# Fitting a nanobody to an anti-sigma factor antagonist

The surface covered by the nanobody lay where two helices met a group of loops on the target, an anti-sigma factor antagonist from Nitrospirota. The helices offered a largely hydrophobic patch, and the loops a mixture of polar, charged and nonpolar side chains.

Target sequence: MQVSERQEGDATIVKLEGRFDFANRRVFKDTIDRVQSSSSQRVILDLEGVSFVDSSALGLLVIAHQQFKTRQQRLSLAHPQPYVRQVLELANVPKMIPVYSTVREAVAAAGEAMTAVR

Starting nanobody: QVQLVESGGGSVQAGGSLRLSCAASGRTSSILLAAWFRQAPGKERENVAVIWISDGAAYYAESVKGRFTISRDNAKNTVYLQMNSLKPEDTAVYYCAALQVKEPGGVFTEATTYWGQGTQVTVSS

Here is the predicted structure of the unmutated complex.
């Protein structure tokens, strides 16, 4: 699993590519810890490149959600492929962690300051 | 094709217990996860519990944590929901669902969700 990061407004976009599974749990955990140490108030996981998820991925998402919540940071998910979206929905993830169809939609939910025009 | 059949529903007094079963038949290979949902009259269907079939990892709705347990018996192609400390608010039709995927060896290419017919659970005060 490869990970890349970028800033968009007040949000940190973390892109995951490949398999989000038990074998890659360390890569994910290290990424979350690193991003959590930054000053970003909002973290968006871009799932467009995720080809596979397992039970470890669901558990890691729950843990990451609670870790961010404890520090008053917010986690959301964006752009899951159809089959990953079905897994997330069956597991009731959207009730706990917001899921958006696109990264742009997830960023727009960040706040009104990003929509101000002069 | 996969068929799911729920059983074990019924009526019980508050504080009681019930065990639901969901038996899968047909082409049951490559079922990735199974879930229990419920729908009370006038409400939307809601997730209750999820289990990964391969390793038995389970997840629960907050409203049932500590009271309900999802489990599976892969030899019987059956998933269970043990419901303890039942409350009138648990009254609903309970549905079993299963997600079957194709090409499980690395990349999901197709996914199909199957649903059972539902079984009634009634909890009287």
């Amino acid at each position: 699993m490869q990970v890349s990061e970028r800033q968009e407004g007040d949000a940190t976009i973390v892109k995951l590519e490949g398999r989000f599974d038990f074998a890659n749990r360390r890569v994910f955990k290290d990424t979350i810890d690193r991003v959590q140490s930054s000053s970003s108030q909002r973290v968006i996981l871009d799932l467009e490149g995720v080809s596979f998820v397992d039970s470890s991925a669901l558990g890691l998402l729950v843990i990451a959600h609670q870790q961010f919540k404890t520090r008053q940071q917010r986690l959301s998910l964006a752009h899951p492929q159809p089959y990953v979206r079905q897994v997330l929905e069956l597991a009731n993830v959207p009730k706990m962690i917001p899921v958006y169809s696109t990264v742009r939609e997830a960023v727009a939910a960040a706040g009104e300051a990003m929509t101000a025009v002069r | 094709q996969v068929q799911l059949v729920e059983s074990g529903g019924g009526s019980v007094q508050a504080g009681g217990s019930l065990r639901l079963s969901c038996a899968a038949s047909g082409r049951t290979s490559s079922i990735l996860l199974a879930a229990w949902f419920r729908q009370a009259p006038g409400k939307e269907r809601e997730n209750v519990a999820v289990i990964w079939i391969s390793d038995g990892a389970a997840y629960y709705a907050e409203s049932v944590k500590g009271r309900f347990t999802i489990s599976r018996d892969n030899a019987k192609n059956t998933v269970y929901l043990q419901m303890n400390s039942l409350k009138p608010e648990d009254t609903a039709v309970y549905y079993c669902a299963a997600l079957q995927v194709k090409e499980p060896g690395g990349v999901f290419t197709e996914a199909t969700t199957y649903w059972g017919q539902g079984t009634q659970v009634t909890v009287s005060s």

Residues are numbered sequentially along each chain, without an antibody scheme. All structures and outcomes reflect how a structure prediction model saw the interface, and none was measured in a laboratory. A script chose the changes, and each variant was compared with its parent, the best design up to that point.

## The helical patch and its bordering loops

The first variant had threonine in place of Leu32, tyrosine in place of Leu33 and tyrosine in place of Asp55. In CDR1, Leu32 had grazed target Val87 and Leu33 had rested on target Leu90, while Asp55 of CDR2 had hydrogen-bonded to target Ser55. The variant came out behind in the prediction. It could not be placed reliably, so crowding by the tyrosines and loss of the hydrogen bond remained only possible causes.

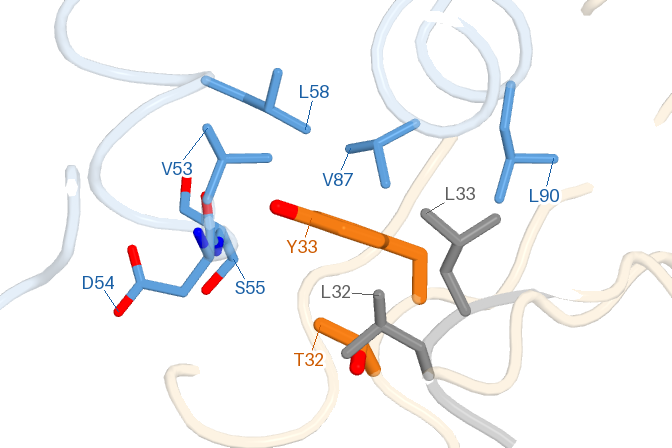
Tyrosine in place of Leu33 and threonine in place of Leu32 near target Leu58, Val87 and Leu90, with old side chains gray, new ones orange and target residues blue. Here and below, any dashes link polar atoms that lie close in one sampled model; a bond that most other predictions lack is treated as absent in the text.

In CDR3, phenylalanine in place of Leu99 was combined with isoleucine in place of Val107 and tyrosine in place of Phe108. Leu99 had lain against target Gln86, Val87 and Leu90, Val107 against target Ser51, and Phe108 against target Phe52, Val53 and Tyr83. The prediction put this variant behind, with no dependable pose. Every change enlarged a side chain already in contact, which may have spoiled the fit.

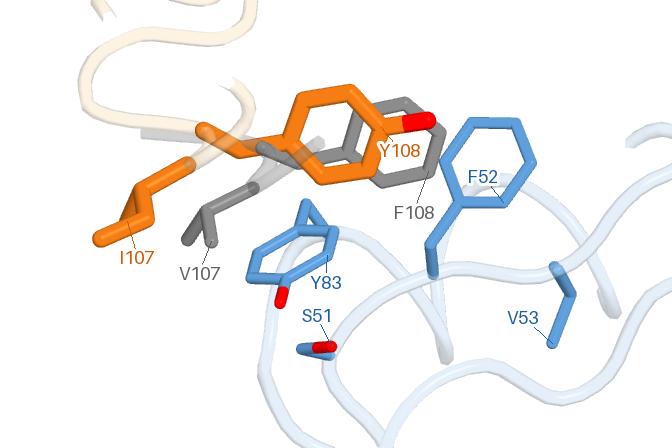
Tyrosine in place of Phe108 and isoleucine in place of Val107, with target Ser51, Phe52, Val53 and Tyr83.

Tyrosine in place of Val101 altered a CDR3 residue that had made no consistent contact with the target. This variant also fell behind the parent. Its placement was uncertain, and the contacts did not explain the loss.

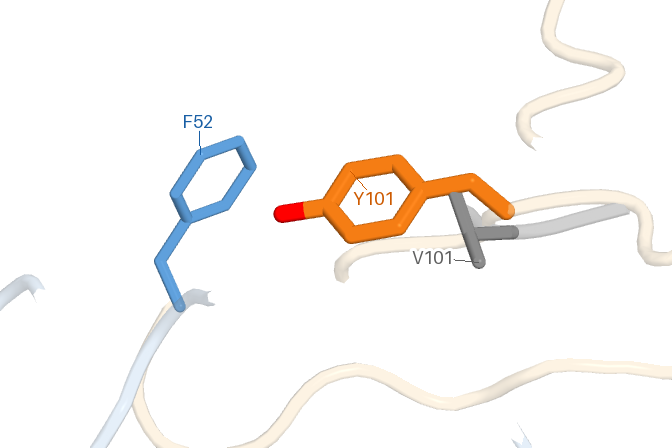
Tyrosine in place of Val101 near target Phe52, overlaid on the parent's pose.

Tryptophan in place of Gly106 changed a residue whose backbone had hydrogen-bonded to target Arg19. The result came out behind in the prediction and had no settled pose. Glycine permits backbone angles that other residues resist, so tryptophan may have distorted the loop.

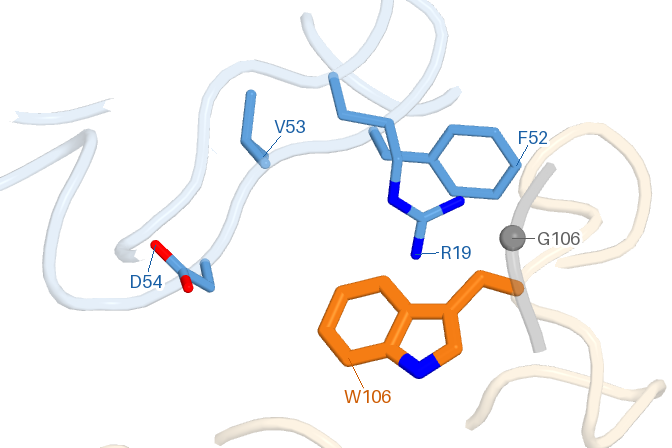
Tryptophan in place of Gly106, with target Arg19, Phe52, Val53 and Asp54.

The next variant carried phenylalanine in place of Asp55, valine in place of Ala57 and glutamate in place of Thr113. Asp55 had bonded to target Ser55, which Ala57 only brushed, and Thr113 had touched target Leu90. It finished behind, leaving no trustworthy contacts to inspect. Removing a polar partner from serine and bringing a charge toward leucine were both plausible costs.

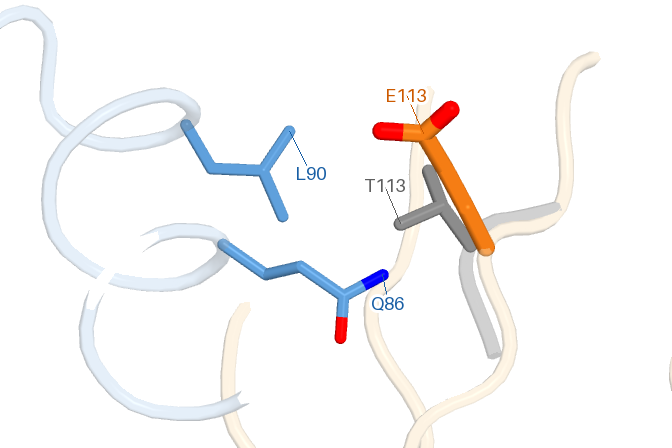
Glutamate in place of Thr113 near target Gln86 and Leu90, overlaid on the parent's pose.

Serine in place of Tyr59 came with arginine in place of Leu99 and tryptophan in place of Phe108. Tyr59 had covered target Leu58 and Gly59 and bonded to the backbone of target Ser55 and Gly59. Leu99 had met target Gln86, Val87 and Leu90, and Phe108 target Phe52, Val53 and Tyr83. In the prediction the variant trailed its parent, and its position was unresolved. Serine was probably too short to replace tyrosine's contacts, though either larger substitute could also have contributed.

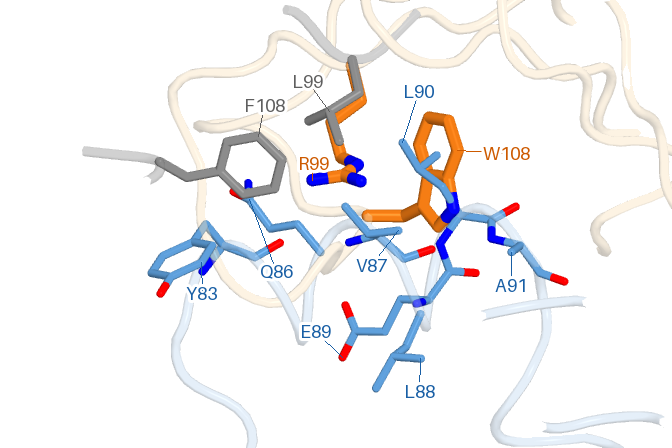
Tryptophan in place of Phe108 and arginine in place of Leu99 near target Tyr83, Gln86, Val87 and Leu90, overlaid on the parent's pose.

Another variant placed phenylalanine in place of Trp52, valine in place of Pro104 and serine in place of Ala111. Trp52 had spanned target Val53, Asp54, Ser55, Leu58 and Val87, Pro104 had lacked a steady partner, and Ala111 had touched target Tyr83. This combination came out ahead in the prediction and became the parent. The smaller ring kept contact with target Asp54, Ser55 and Leu58, while binder Val104 still had no regular partner. Binder Ser111 stayed against target Tyr83 and added a hydrogen bond to target Gln86, and the unchanged binder Glu103 gained a salt bridge to target Arg19. These polar links may have explained the gain, but no single change could be credited.

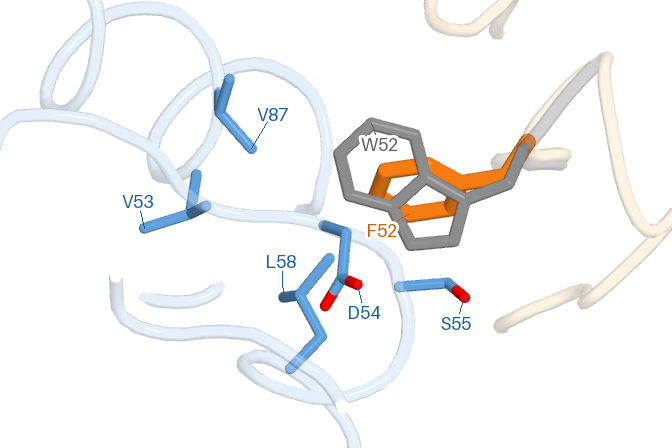
Phenylalanine in place of Trp52, with target Val53, Asp54, Ser55, Leu58 and Val87.

## Along the target helix from Tyr83 to Leu90

Serine in place of Glu110 was paired with arginine in place of Ser111. Glu110 had only skimmed target Tyr83, whereas Ser111 had leaned on that ring and bonded to target Gln86. The pair came out far behind. No reliable pose emerged, but arginine may have been too large for a site that had accommodated alanine and serine.

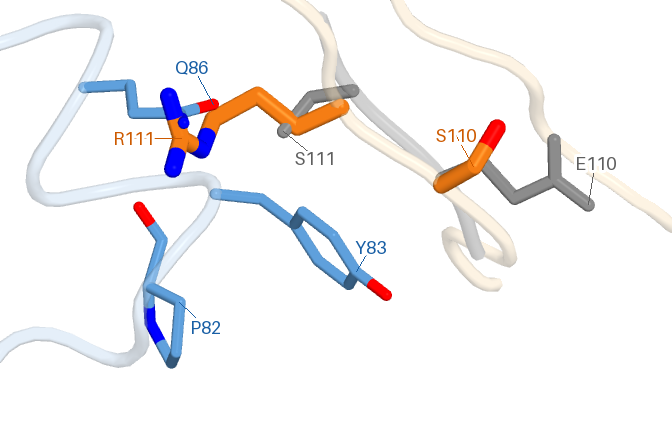
Arginine in place of Ser111 and serine in place of Glu110 near target Pro82, Tyr83 and Gln86, overlaid on the parent's pose.

Tyrosine in place of Leu33 was then tried with lysine in place of Glu110. The leucine had contacted target Leu90, and the glutamate had just reached target Tyr83. The prediction left this variant far behind and poorly placed. Both variants bearing Tyr33 had lost ground, suggesting limited room for the ring, although neither isolated it.

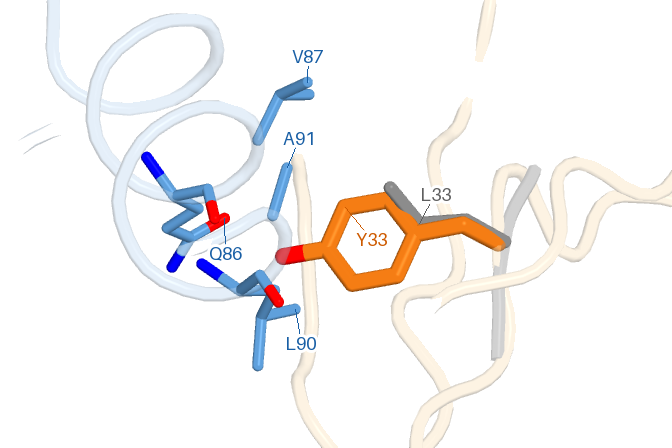
Tyrosine in place of Leu33 near target Gln86, Val87, Leu90 and Ala91, overlaid on the parent's pose.

Methionine in place of Leu99 exchanged the side chain lying on target Gln86, Val87 and Leu90. This single change put the design far behind in the prediction, without a credible pose. Both residues are hydrophobic, so the parent's arrangement may have depended on leucine's branched shape.

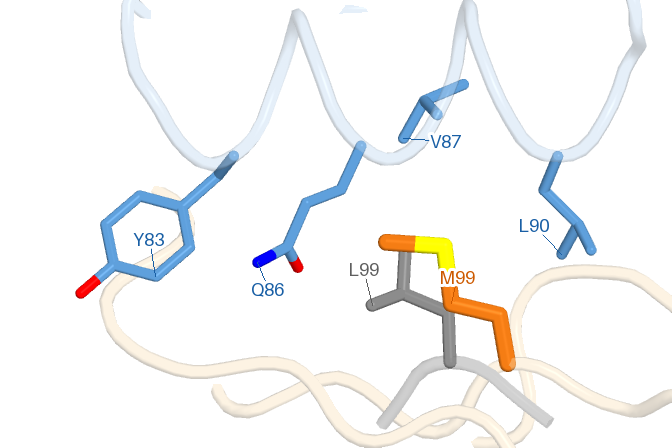
Methionine in place of Leu99, with target Tyr83, Gln86, Val87 and Leu90.

Isoleucine in place of Tyr59, valine in place of Leu99 and alanine in place of Thr109 followed together. Tyr59 had touched target Leu58 and bonded to the backbone of target Ser55 and Gly59. Leu99 had covered target Gln86, Val87 and Leu90, and the backbone of Thr109 had bonded to target Tyr83. The variant came out behind, and its contacts could not be assigned. All three side chains had shrunk, perhaps leaving gaps.

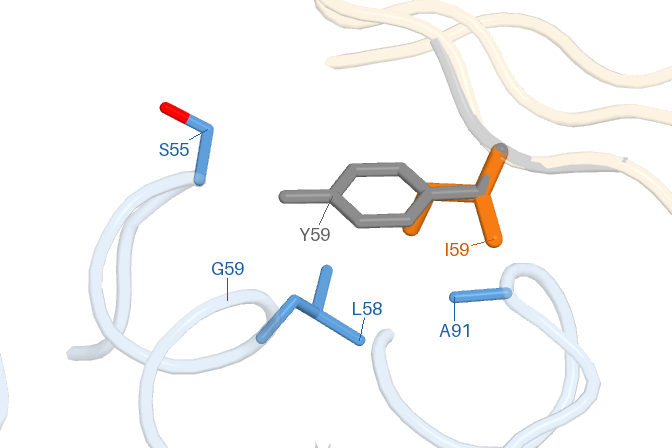
Isoleucine in place of Tyr59 near target Ser55, Leu58, Gly59 and Ala91, overlaid on the parent's pose.

## Around target Ser55 and Leu58

In CDR2, histidine in place of Phe52 accompanied histidine in place of Asp55. The binder's Phe52 had sat against target Asp54, Ser55 and Leu58, and Asp55 had bonded to the same serine. This variant landed far behind in the prediction. Its pose was doubtful, but a more polar ring would be expected to suit target Leu58 less well.

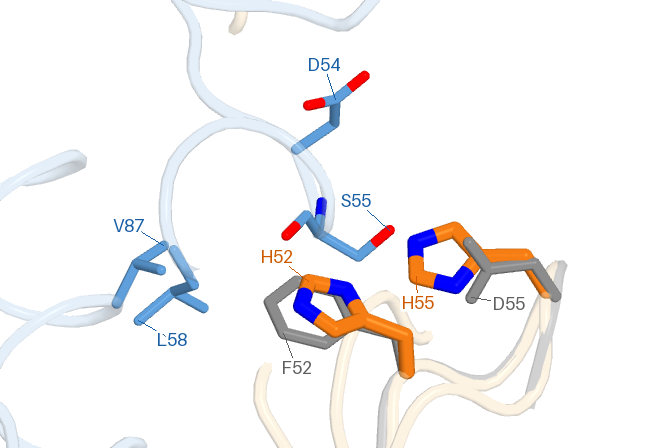
Histidine in place of both binder Phe52 and Asp55 near target Asp54, Ser55, Leu58 and Val87, overlaid on the parent's pose.

Methionine in place of binder Phe52 was combined with histidine in place of Gly106, affecting the same ring contacts and the backbone bond to target Arg19. Again the variant was far behind and could not be positioned with confidence. Loss of the flat ring, of glycine's flexibility, or of both may have been responsible.

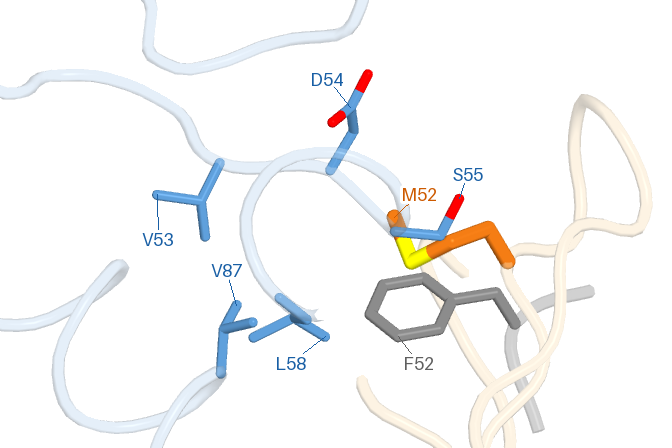
Methionine in place of binder Phe52, with target Val53, Asp54, Ser55, Leu58 and Val87.

## Across the helices and the target loops

Glutamate in place of Leu33 and proline in place of Thr109 altered, respectively, a contact with target Leu90 and a backbone bond to target Tyr83. The prediction placed the variant far behind and gave no firm pose. A charge is costly to bury against leucine, and proline restricts the backbone and lacks an amide hydrogen, so either could have hurt.

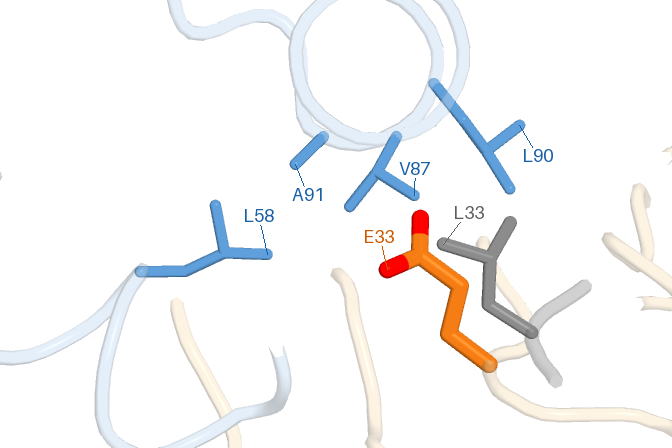
Glutamate in place of Leu33, with target Leu58, Val87, Leu90 and Ala91.

Proline in place of Val107 changed the CDR3 residue that had rested on target Ser51. It came out far ahead in the prediction and was carried forward. The pose shifted, with Pro107 lying against target Gly49 and its backbone bonding to target Gln81. Binder Leu32 gained contact with target Phe52. Binder Asn47 and Val50 settled against target Leu90, the former giving up its bond to that residue's backbone and its contact with target Asn92, the latter leaving target Ala91. Proline may have stiffened CDR3 in a shape that suited the target's loops.

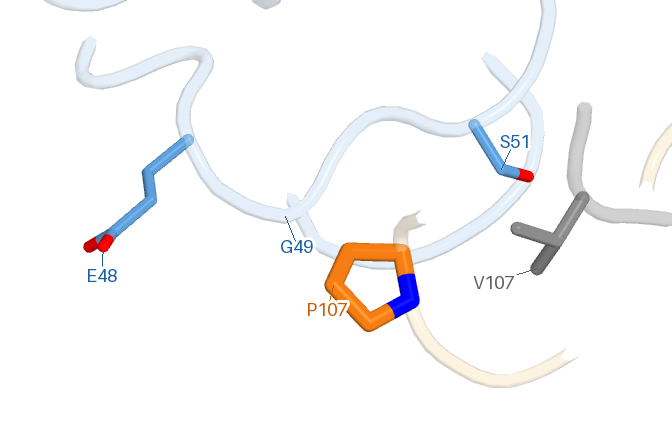
Proline in place of Val107 near target Glu48, Gly49 and Ser51, with the old binder overlaid on the new pose.

On this parent, arginine in place of binder Phe52 joined isoleucine in place of Val101 and valine in place of Thr109. The ring had touched target Asp54, Ser55 and Leu58, and Val101 had come to touch target Phe52 and Tyr83. Thr109 had met target Tyr83 and hydrogen-bonded to target Gln81 and the backbone of target Ser51. The variant dropped far behind, with no interpretable interface. Likely costs included a charge beside target Leu58 and the loss of threonine's hydroxyl.

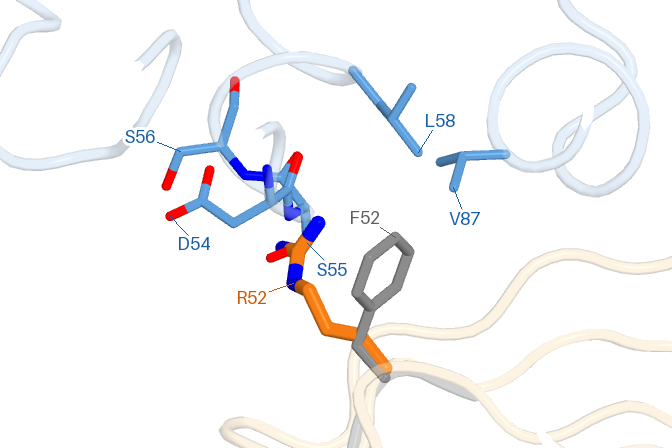
Arginine in place of binder Phe52 near target Asp54, Ser55, Leu58 and Val87, overlaid on the parent's pose.

Methionine in place of Val50 was paired with methionine in place of Leu99. Val50 had contacted target Leu90, while Leu99 by then only brushed target Tyr83, Gln86 and Val87. The prediction put this variant ahead, and both changes were kept. Met50 reached target Leu90 and Ala91, and Met99 lay firmly against the residues leucine had brushed. Binder Leu32 also gained contact with target Tyr83, and binder Phe52 with target Val87. Met99 alone had been far behind on an earlier parent, so the shifted pose may have opened room for it, although its effect could not be separated from that of Met50.

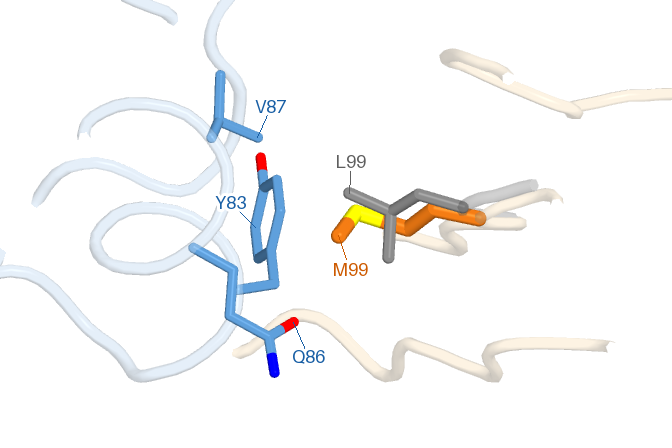
Methionine in place of Leu99, with target Tyr83, Gln86 and Val87.

## The interface as a whole

That variant was the best overall, far ahead of the start and with a confidently predicted interface. It retained the changes to Met50, Phe52, Met99, Val104, Pro107 and Ser111.

Final nanobody: QVQLVESGGGSVQAGGSLRLSCAASGRTSSILLAAWFRQAPGKERENVAMIFISDGAAYYAESVKGRFTISRDNAKNTVYLQMNSLKPEDTAVYYCAAMQVKEVGGPFTESTTYWGQGTQVTVSS

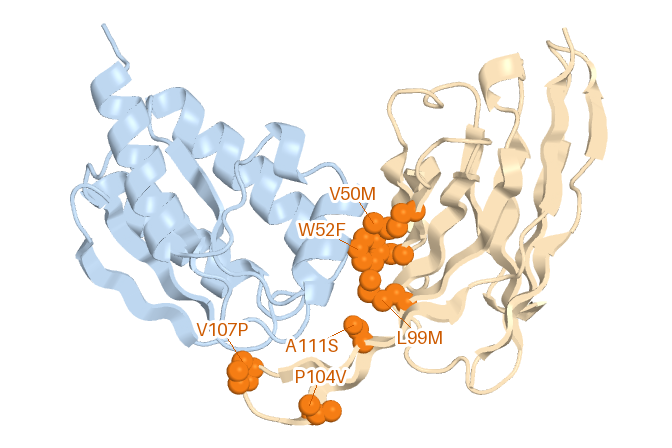
The final complex, with the target pale blue, the binder pale orange and side chains that differ from the start as orange spheres.

The predictions favored a mostly hydrophobic cover for the helices. Binder Leu33, Phe37, Asn47 and Met50 surrounded target Leu90, and the aromatic rings of binder Phe52 and Tyr59 covered target Leu58, beside the hydrogen bond from binder Asp55 to target Ser55. Binder position 99 suited a nonpolar chain matched to the pose: leucine before the shift, and methionine, together with Met50, after it.

Toward the target's loops, the predictions favored proline at binder position 107, the only change shown to help on its own. Binder Glu103 supplied a negative charge for target Arg19, and binder Thr109 a hydroxyl for the backbone of target Ser51. The binder's aliphatic Leu32 and Val101 lay against target Phe52 and Tyr83, with its small Ser111 also beside that tyrosine.

The predictions disfavored tyrosine at binder position 101 and tryptophan in place of Gly106. On the weaker evidence of combined changes, they also argued against charges facing the hydrophobic patch, bulky residues at binder positions 33 and 111, polar or nonaromatic residues at 52, and the removal of binder Asp55, Tyr59 or Thr109.